A glutamate on an exposed strand of the target, a bacterial HicB family protein, met both a strand and a helix of the starting 91-residue minibinder. All structures and outcomes described here were model-based predictions, untested by experiment.

Target sequence: MKDFLEYKDYLGSVHFNADDEIFYGKIECIDDLISFEGNTVNDLKTAFIEAVEDYIELCKEAGKPAEKSYKGSFNIRISPAIHKKAKRQAIMQGISLNQFIQQAVEQAVTYNARQI

Starting binder: HPANADYALQNRLLLFEGPPGAARFPLQAQPPPNRRIILWGGDFDLLSDRALRRAARRVEEHLEEQRARGRPEEALRPIEEVIAEIRSHIR

The binder's first strand paired with target Leu33, Ser35 and Glu37, while its second helix supplied salt bridges. Each design changed the binder and was compared with the baseline, the best design up to that point.

## Design 1: positions 14 and 50

Glutamine in place of Leu14 accompanied phenylalanine in place of Arg50. The strand leucine had packed against target Ile34 and Asp54, and the helix arginine had paired with target Asp20. The prediction flagged a possible large loss of affinity. No reliable pose emerged, and neither change could be blamed individually.

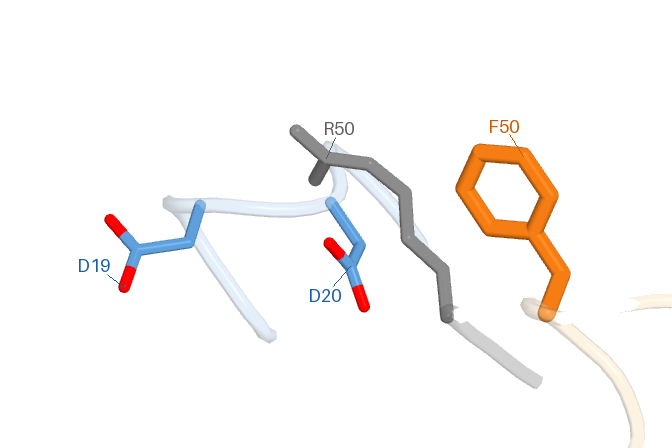
Phenylalanine (orange) in place of Arg50 (gray), laid onto the earlier pose near target Asp19 and Asp20 (blue). In every panel, a dashed line is a polar contact in that particular model; a bond that most other predictions lack is treated as absent in the text.

## Design 2: position 16

Leucine in place of Phe16 altered a loop residue that had touched target Tyr55, Leu58, Cys59, Ala62 and Lys64. The change was predicted to favor binding and entered the baseline. Leucine contacted target Asp32, Tyr55 and Leu58, perhaps fitting this largely nonpolar patch more easily than the ring.

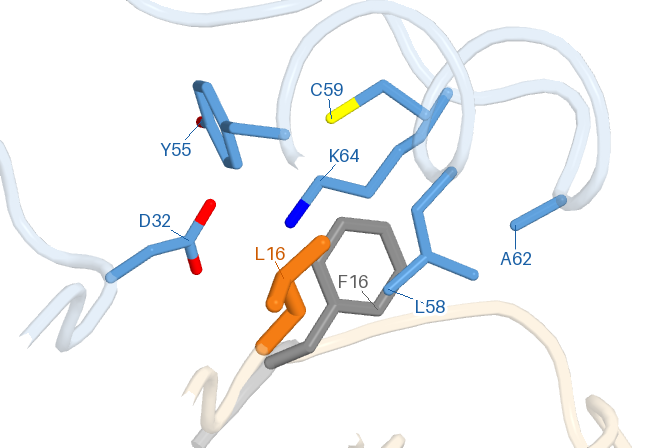
Leucine in place of Phe16, with target Asp32, Tyr55, Leu58, Cys59, Ala62 and Lys64.

## Design 3: position 11

Leucine in place of Asn11 altered a strand residue that had paired with the backbone of target Glu37 and touched Ala47. The variant was thought less able to bind. Leucine retained a hydrogen bond to Glu37, but the backbone pairing disappeared, possibly loosening the strand.

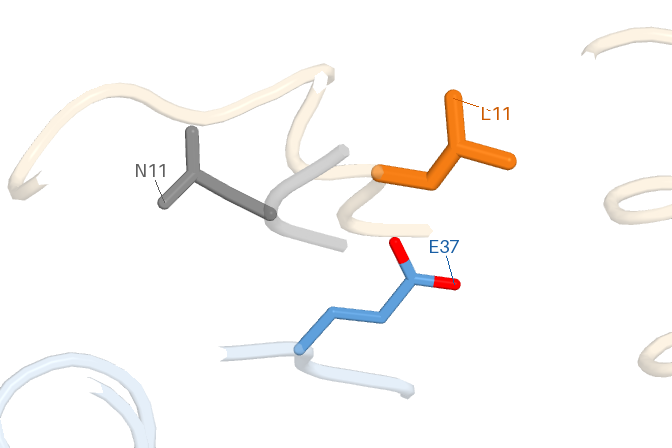
Leucine in place of Asn11 beside target Glu37, with the old binder laid onto the new pose.

## Design 4: position 42

Glutamate in place of Gly42 altered a first-helix position without steady target contact. It was predicted to be detrimental to binding. Glutamate made no lasting contact either, and although binder Arg54 lost its salt bridge to target Asp20, the cause was unclear.

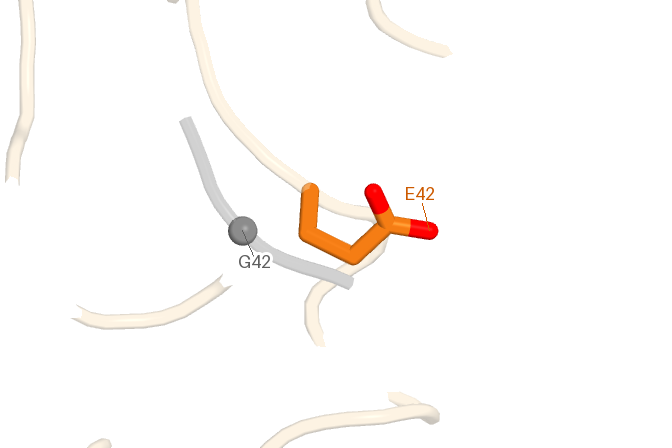
Glutamate in place of Gly42, with no target residue close enough to draw.

## Design 5: positions 11 and 26

Leucine in place of Asn11 returned, with glutamine in place of Pro26. The asparagine had paired with target Glu37, while the second-strand proline had lacked steady contact. The computed result was improved binding, and both changes joined the baseline.

The first strand slid by two residues: binder Leu11 now paired with target Ser35, and binder Ala8, Leu9 and Gln10 engaged target Phe36 and Glu37. Binder Gln26 only grazed target Leu58. Since the leucine alone had been unfavorable, removing the proline may have permitted this new register, although the glutamine was never tried separately.

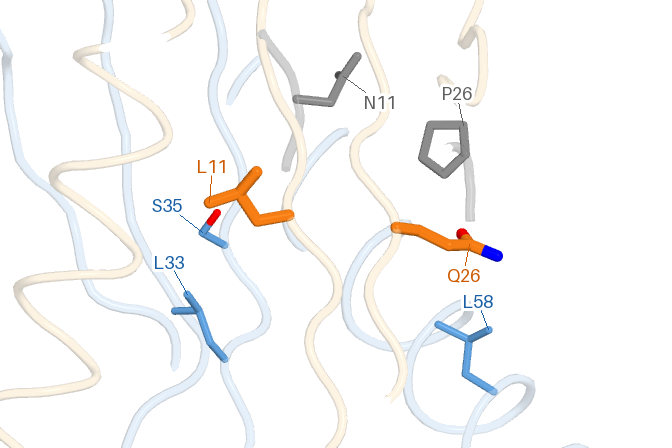
Leucine in place of Asn11 and glutamine in place of Pro26, with target Leu33, Ser35 and Leu58 and the old binder laid onto the new pose.

## Design 6: positions 8 and 9

Isoleucine in place of Ala8 accompanied lysine in place of Leu9; both original strand residues had contacted target Glu37. The model flagged a possible large affinity loss. Isoleucine still reached Glu37 and lysine paired with target Glu50, but the pose shifted and binder Gln10 lost its contacts. The new salt bridge apparently could not offset the disturbed strand.

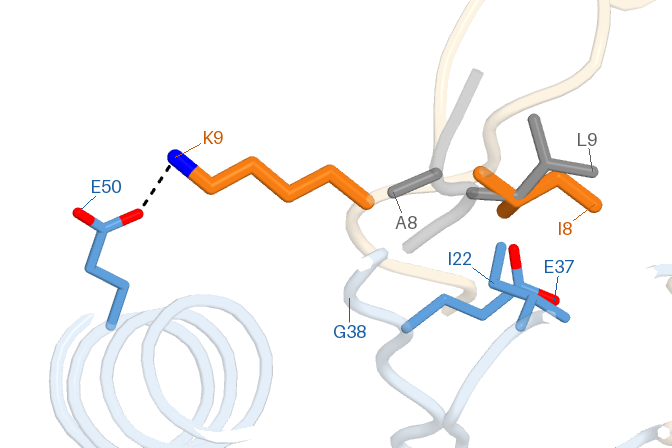
Isoleucine in place of Ala8 and lysine in place of Leu9, with target Ile22, Glu37, Gly38 and Glu50.

## Design 7: positions 16 and 50

Isoleucine in place of Leu16 accompanied glycine in place of Arg50. The leucine by now only brushed target Ala62 and Lys64, while the arginine paired with target Asp20. The combination was predicted to be roughly neutral and was not kept. Isoleucine preserved the light contacts and glycine made none, suggesting that this salt bridge was dispensable.

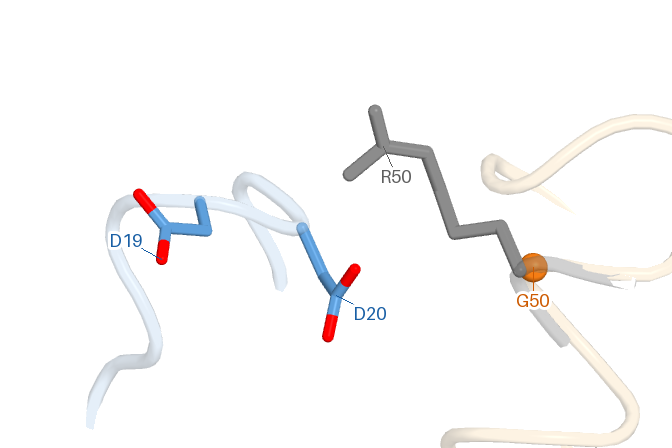
Glycine in place of Arg50, near target Asp19 and Asp20.

## Design 8: position 9

Tyrosine in place of Leu9 altered a residue whose backbone had hydrogen-bonded to target Glu37. The variant was thought about equally able to bind, and the baseline stood. Tyrosine packed against Glu37 and paired with its backbone, perhaps balancing contacts lost by binder Gln10 and Leu11.

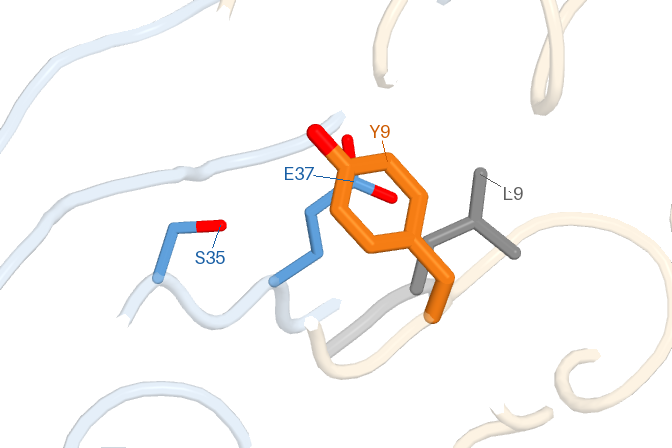
Tyrosine in place of Leu9, with target Ser35 and Glu37.

## Design 9: position 9

Glutamate in place of Leu9 put a charge on the residue bonded to target Glu37. It was predicted to be strongly detrimental to binding. The glutamate scarcely reached Glu37, which paired with binder Leu11 instead as the pose shifted. Lost hydrophobic bulk, possibly compounded by charge repulsion, may have unsettled the register.

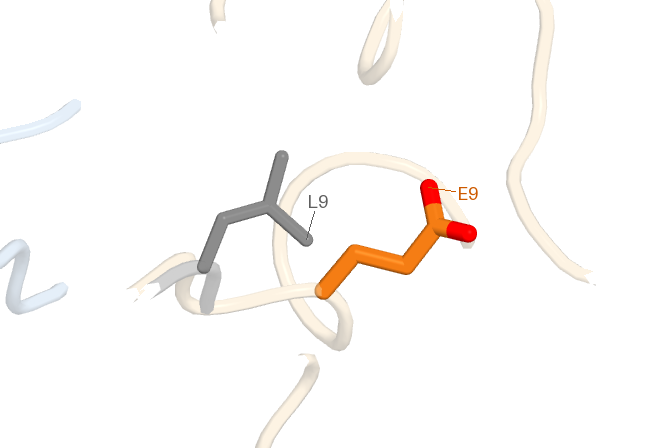
Glutamate in place of Leu9, with the old binder laid onto the new pose and no target residue close enough to draw.

## Design 10: position 10

Arginine in place of Gln10 altered a strand residue that had packed against target Phe36 and bonded to the Glu37 backbone. The modelled result was poorer binding. Arginine lay along target Glu37, Gly38 and Asn39 without forming a salt bridge, and binder Leu11 and Arg12 each lost a hydrogen bond to target Ser35. Glutamine's shorter, neutral side chain probably fitted better.

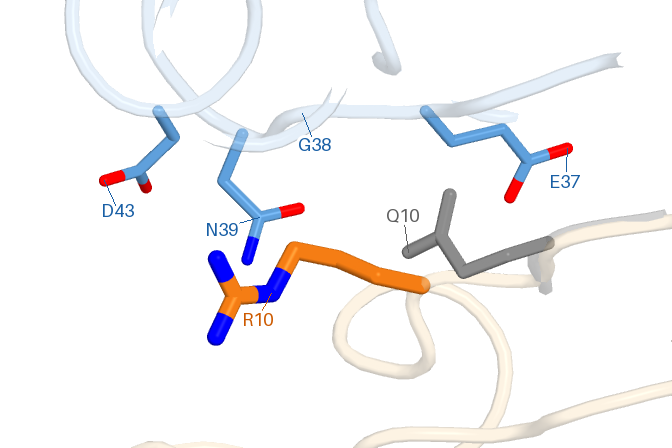
Arginine in place of Gln10, with target Glu37, Gly38, Asn39 and Asp43 and the old binder laid onto the new pose.

## Design 11: positions 12 and 36

Glutamine in place of Arg12 accompanied leucine in place of Arg36. The strand arginine had contacted target Ile34, Ser35, Ala51, Asp54 and Leu58, and the loop arginine had paired with target Glu50 and Asp54. The prediction flagged a possible affinity loss. Glutamine retained only Ile34 and Leu58, and leucine made no steady contact. Together they removed the salt bridges to the target's acidic helix, a likely cause.

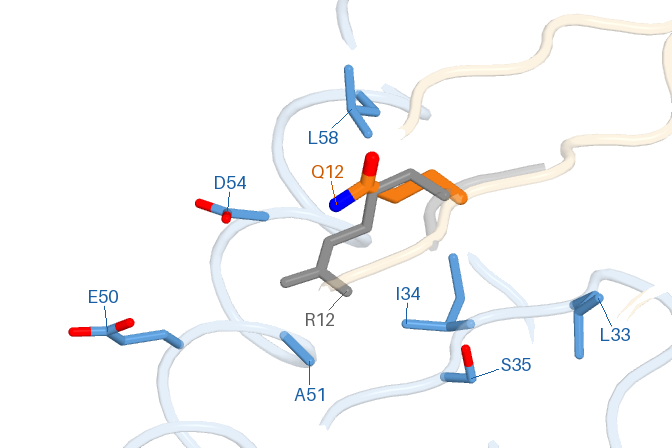
Glutamine in place of Arg12, with target Leu33, Ile34, Ser35, Glu50, Ala51, Asp54 and Leu58.

## Design 12: positions 15 and 16

Glycine in place of Leu15 accompanied aspartate in place of Leu16. Leu15 had packed against target Asp31 and bonded through its backbone to Asp32 and Lys64; Leu16 had grazed target Ala62 and Lys64. The pair was predicted to be highly unfavorable for binding. Neither new residue held a contact, and the binder adopted a different pose, perhaps because this end of the strand had lost its anchor.

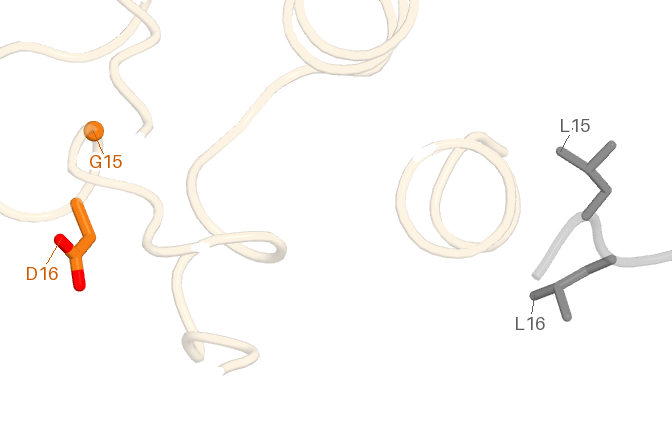
Glycine in place of Leu15 and aspartate in place of Leu16, with the old binder laid onto the new pose and no target residue close enough to draw.

## Design 13: position 11

Glycine in place of Leu11 removed the side chain from a residue that had paired with and packed against target Ser35. The variant was thought far less able to bind. Glycine merely brushed target Phe36 and Glu37 in a shifted pose, its flexibility probably weakening the strand pairing.

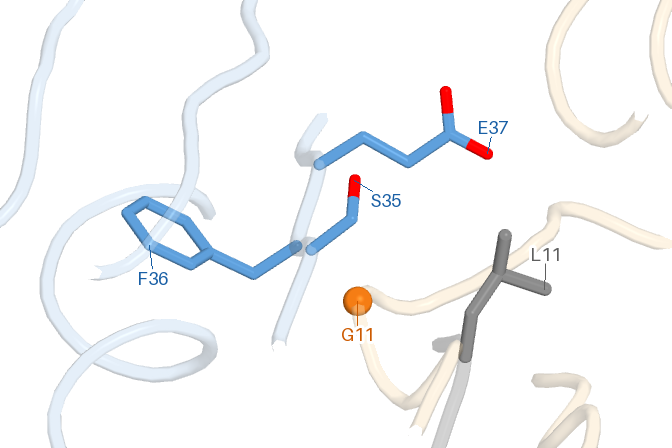
Glycine in place of Leu11, with target Ser35, Phe36 and Glu37 and the old binder laid onto the new pose.

## Design 14: position 69

Asparagine in place of Arg69 altered a helix residue that had formed a salt bridge with target Asp31. It was predicted to be about neutral for binding and was not retained. Asparagine only grazed target Asn75; binder Arg71, which also paired with Asp31 in the baseline, may have made the bridge redundant.

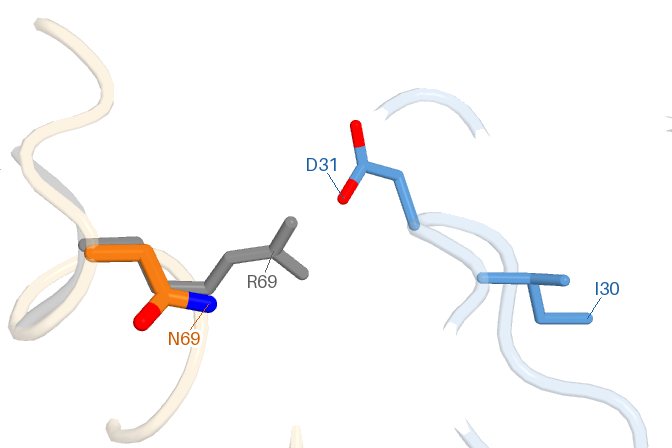
Asparagine in place of Arg69, near target Ile30 and Asp31.

## Design 15: positions 9 and 24

Glutamine in place of Leu9 accompanied lysine in place of Arg24. The leucine had bonded to target Glu37, and the second-strand arginine had lightly touched target Leu58 and Glu61. The computed result was much poorer binding. The pose shifted, glutamine skimmed target Ile22 and Glu37, and lysine made no steady contact. This resembled the earlier designs with lysine or glutamate at position 9, though a contribution from position 24 could not be excluded.

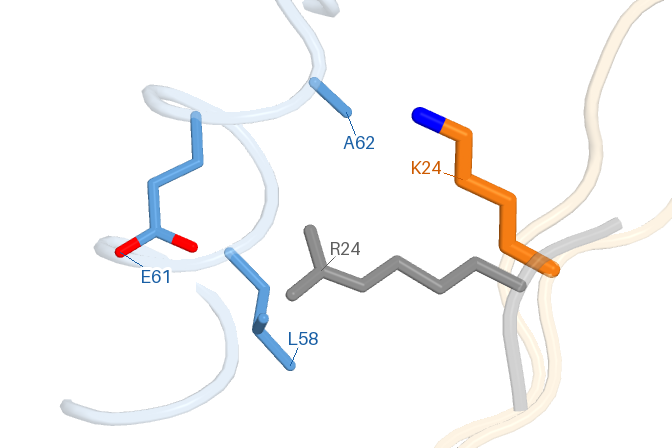
Lysine in place of Arg24, near target Leu58, Glu61 and Ala62.

## Design 16: position 11

Methionine in place of Leu11 altered the residue paired with and packed against target Ser35. The model flagged this as possibly making no difference to affinity, and the baseline stood. Methionine lost the packing but preserved the hydrogen bonds, suggesting that backbone pairing mattered more.

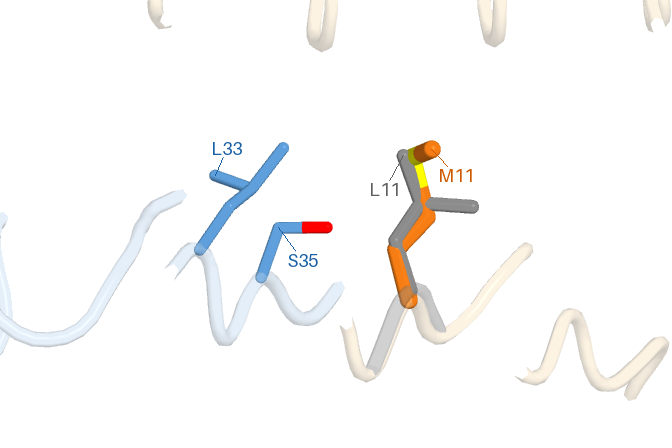
Methionine in place of Leu11, with target Leu33 and Ser35.

## The resulting binder

Design 5 was the best overall, carrying leucine in place of Asn11, leucine in place of Phe16 and glutamine in place of Pro26. Its interface was confidently modelled, and its predicted binding was far better than that of the start.

Final binder: HPANADYALQLRLLLLEGPPGAARFQLQAQPPPNRRIILWGGDFDLLSDRALRRAARRVEEHLEEQRARGRPEEALRPIEEVIAEIRSHIR

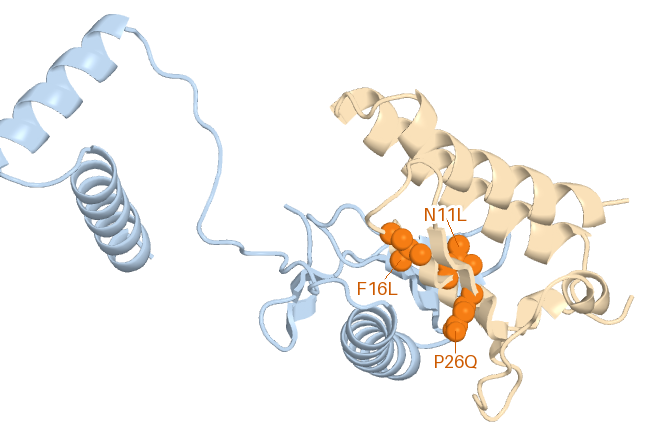
The final complex, with the target pale blue, the binder pale orange and side chains differing from the start as orange spheres.

The predictions favored a binder strand, positions 8 to 15, held in register along target Leu33 to Glu37. They preferred leucine or tyrosine at binder position 9, glutamine at 10, and leucine or methionine at 11 together with glutamine at 26. Leucine at 15 and leucine or isoleucine at 16 suited the strand's far end. Arginines at 12 and 36, tested only together, complemented target Glu50 and Asp54, whereas the salt bridges from binder positions 50 and 69 appeared expendable.

The changes to avoid, on these predictions, were glycine within the pairing strand, charged or amide side chains at 9, arginine at 10 and glutamate at 42. Designs that disturbed the adopted strand register were consistently expected to bind much more poorly, even when they gained a salt bridge.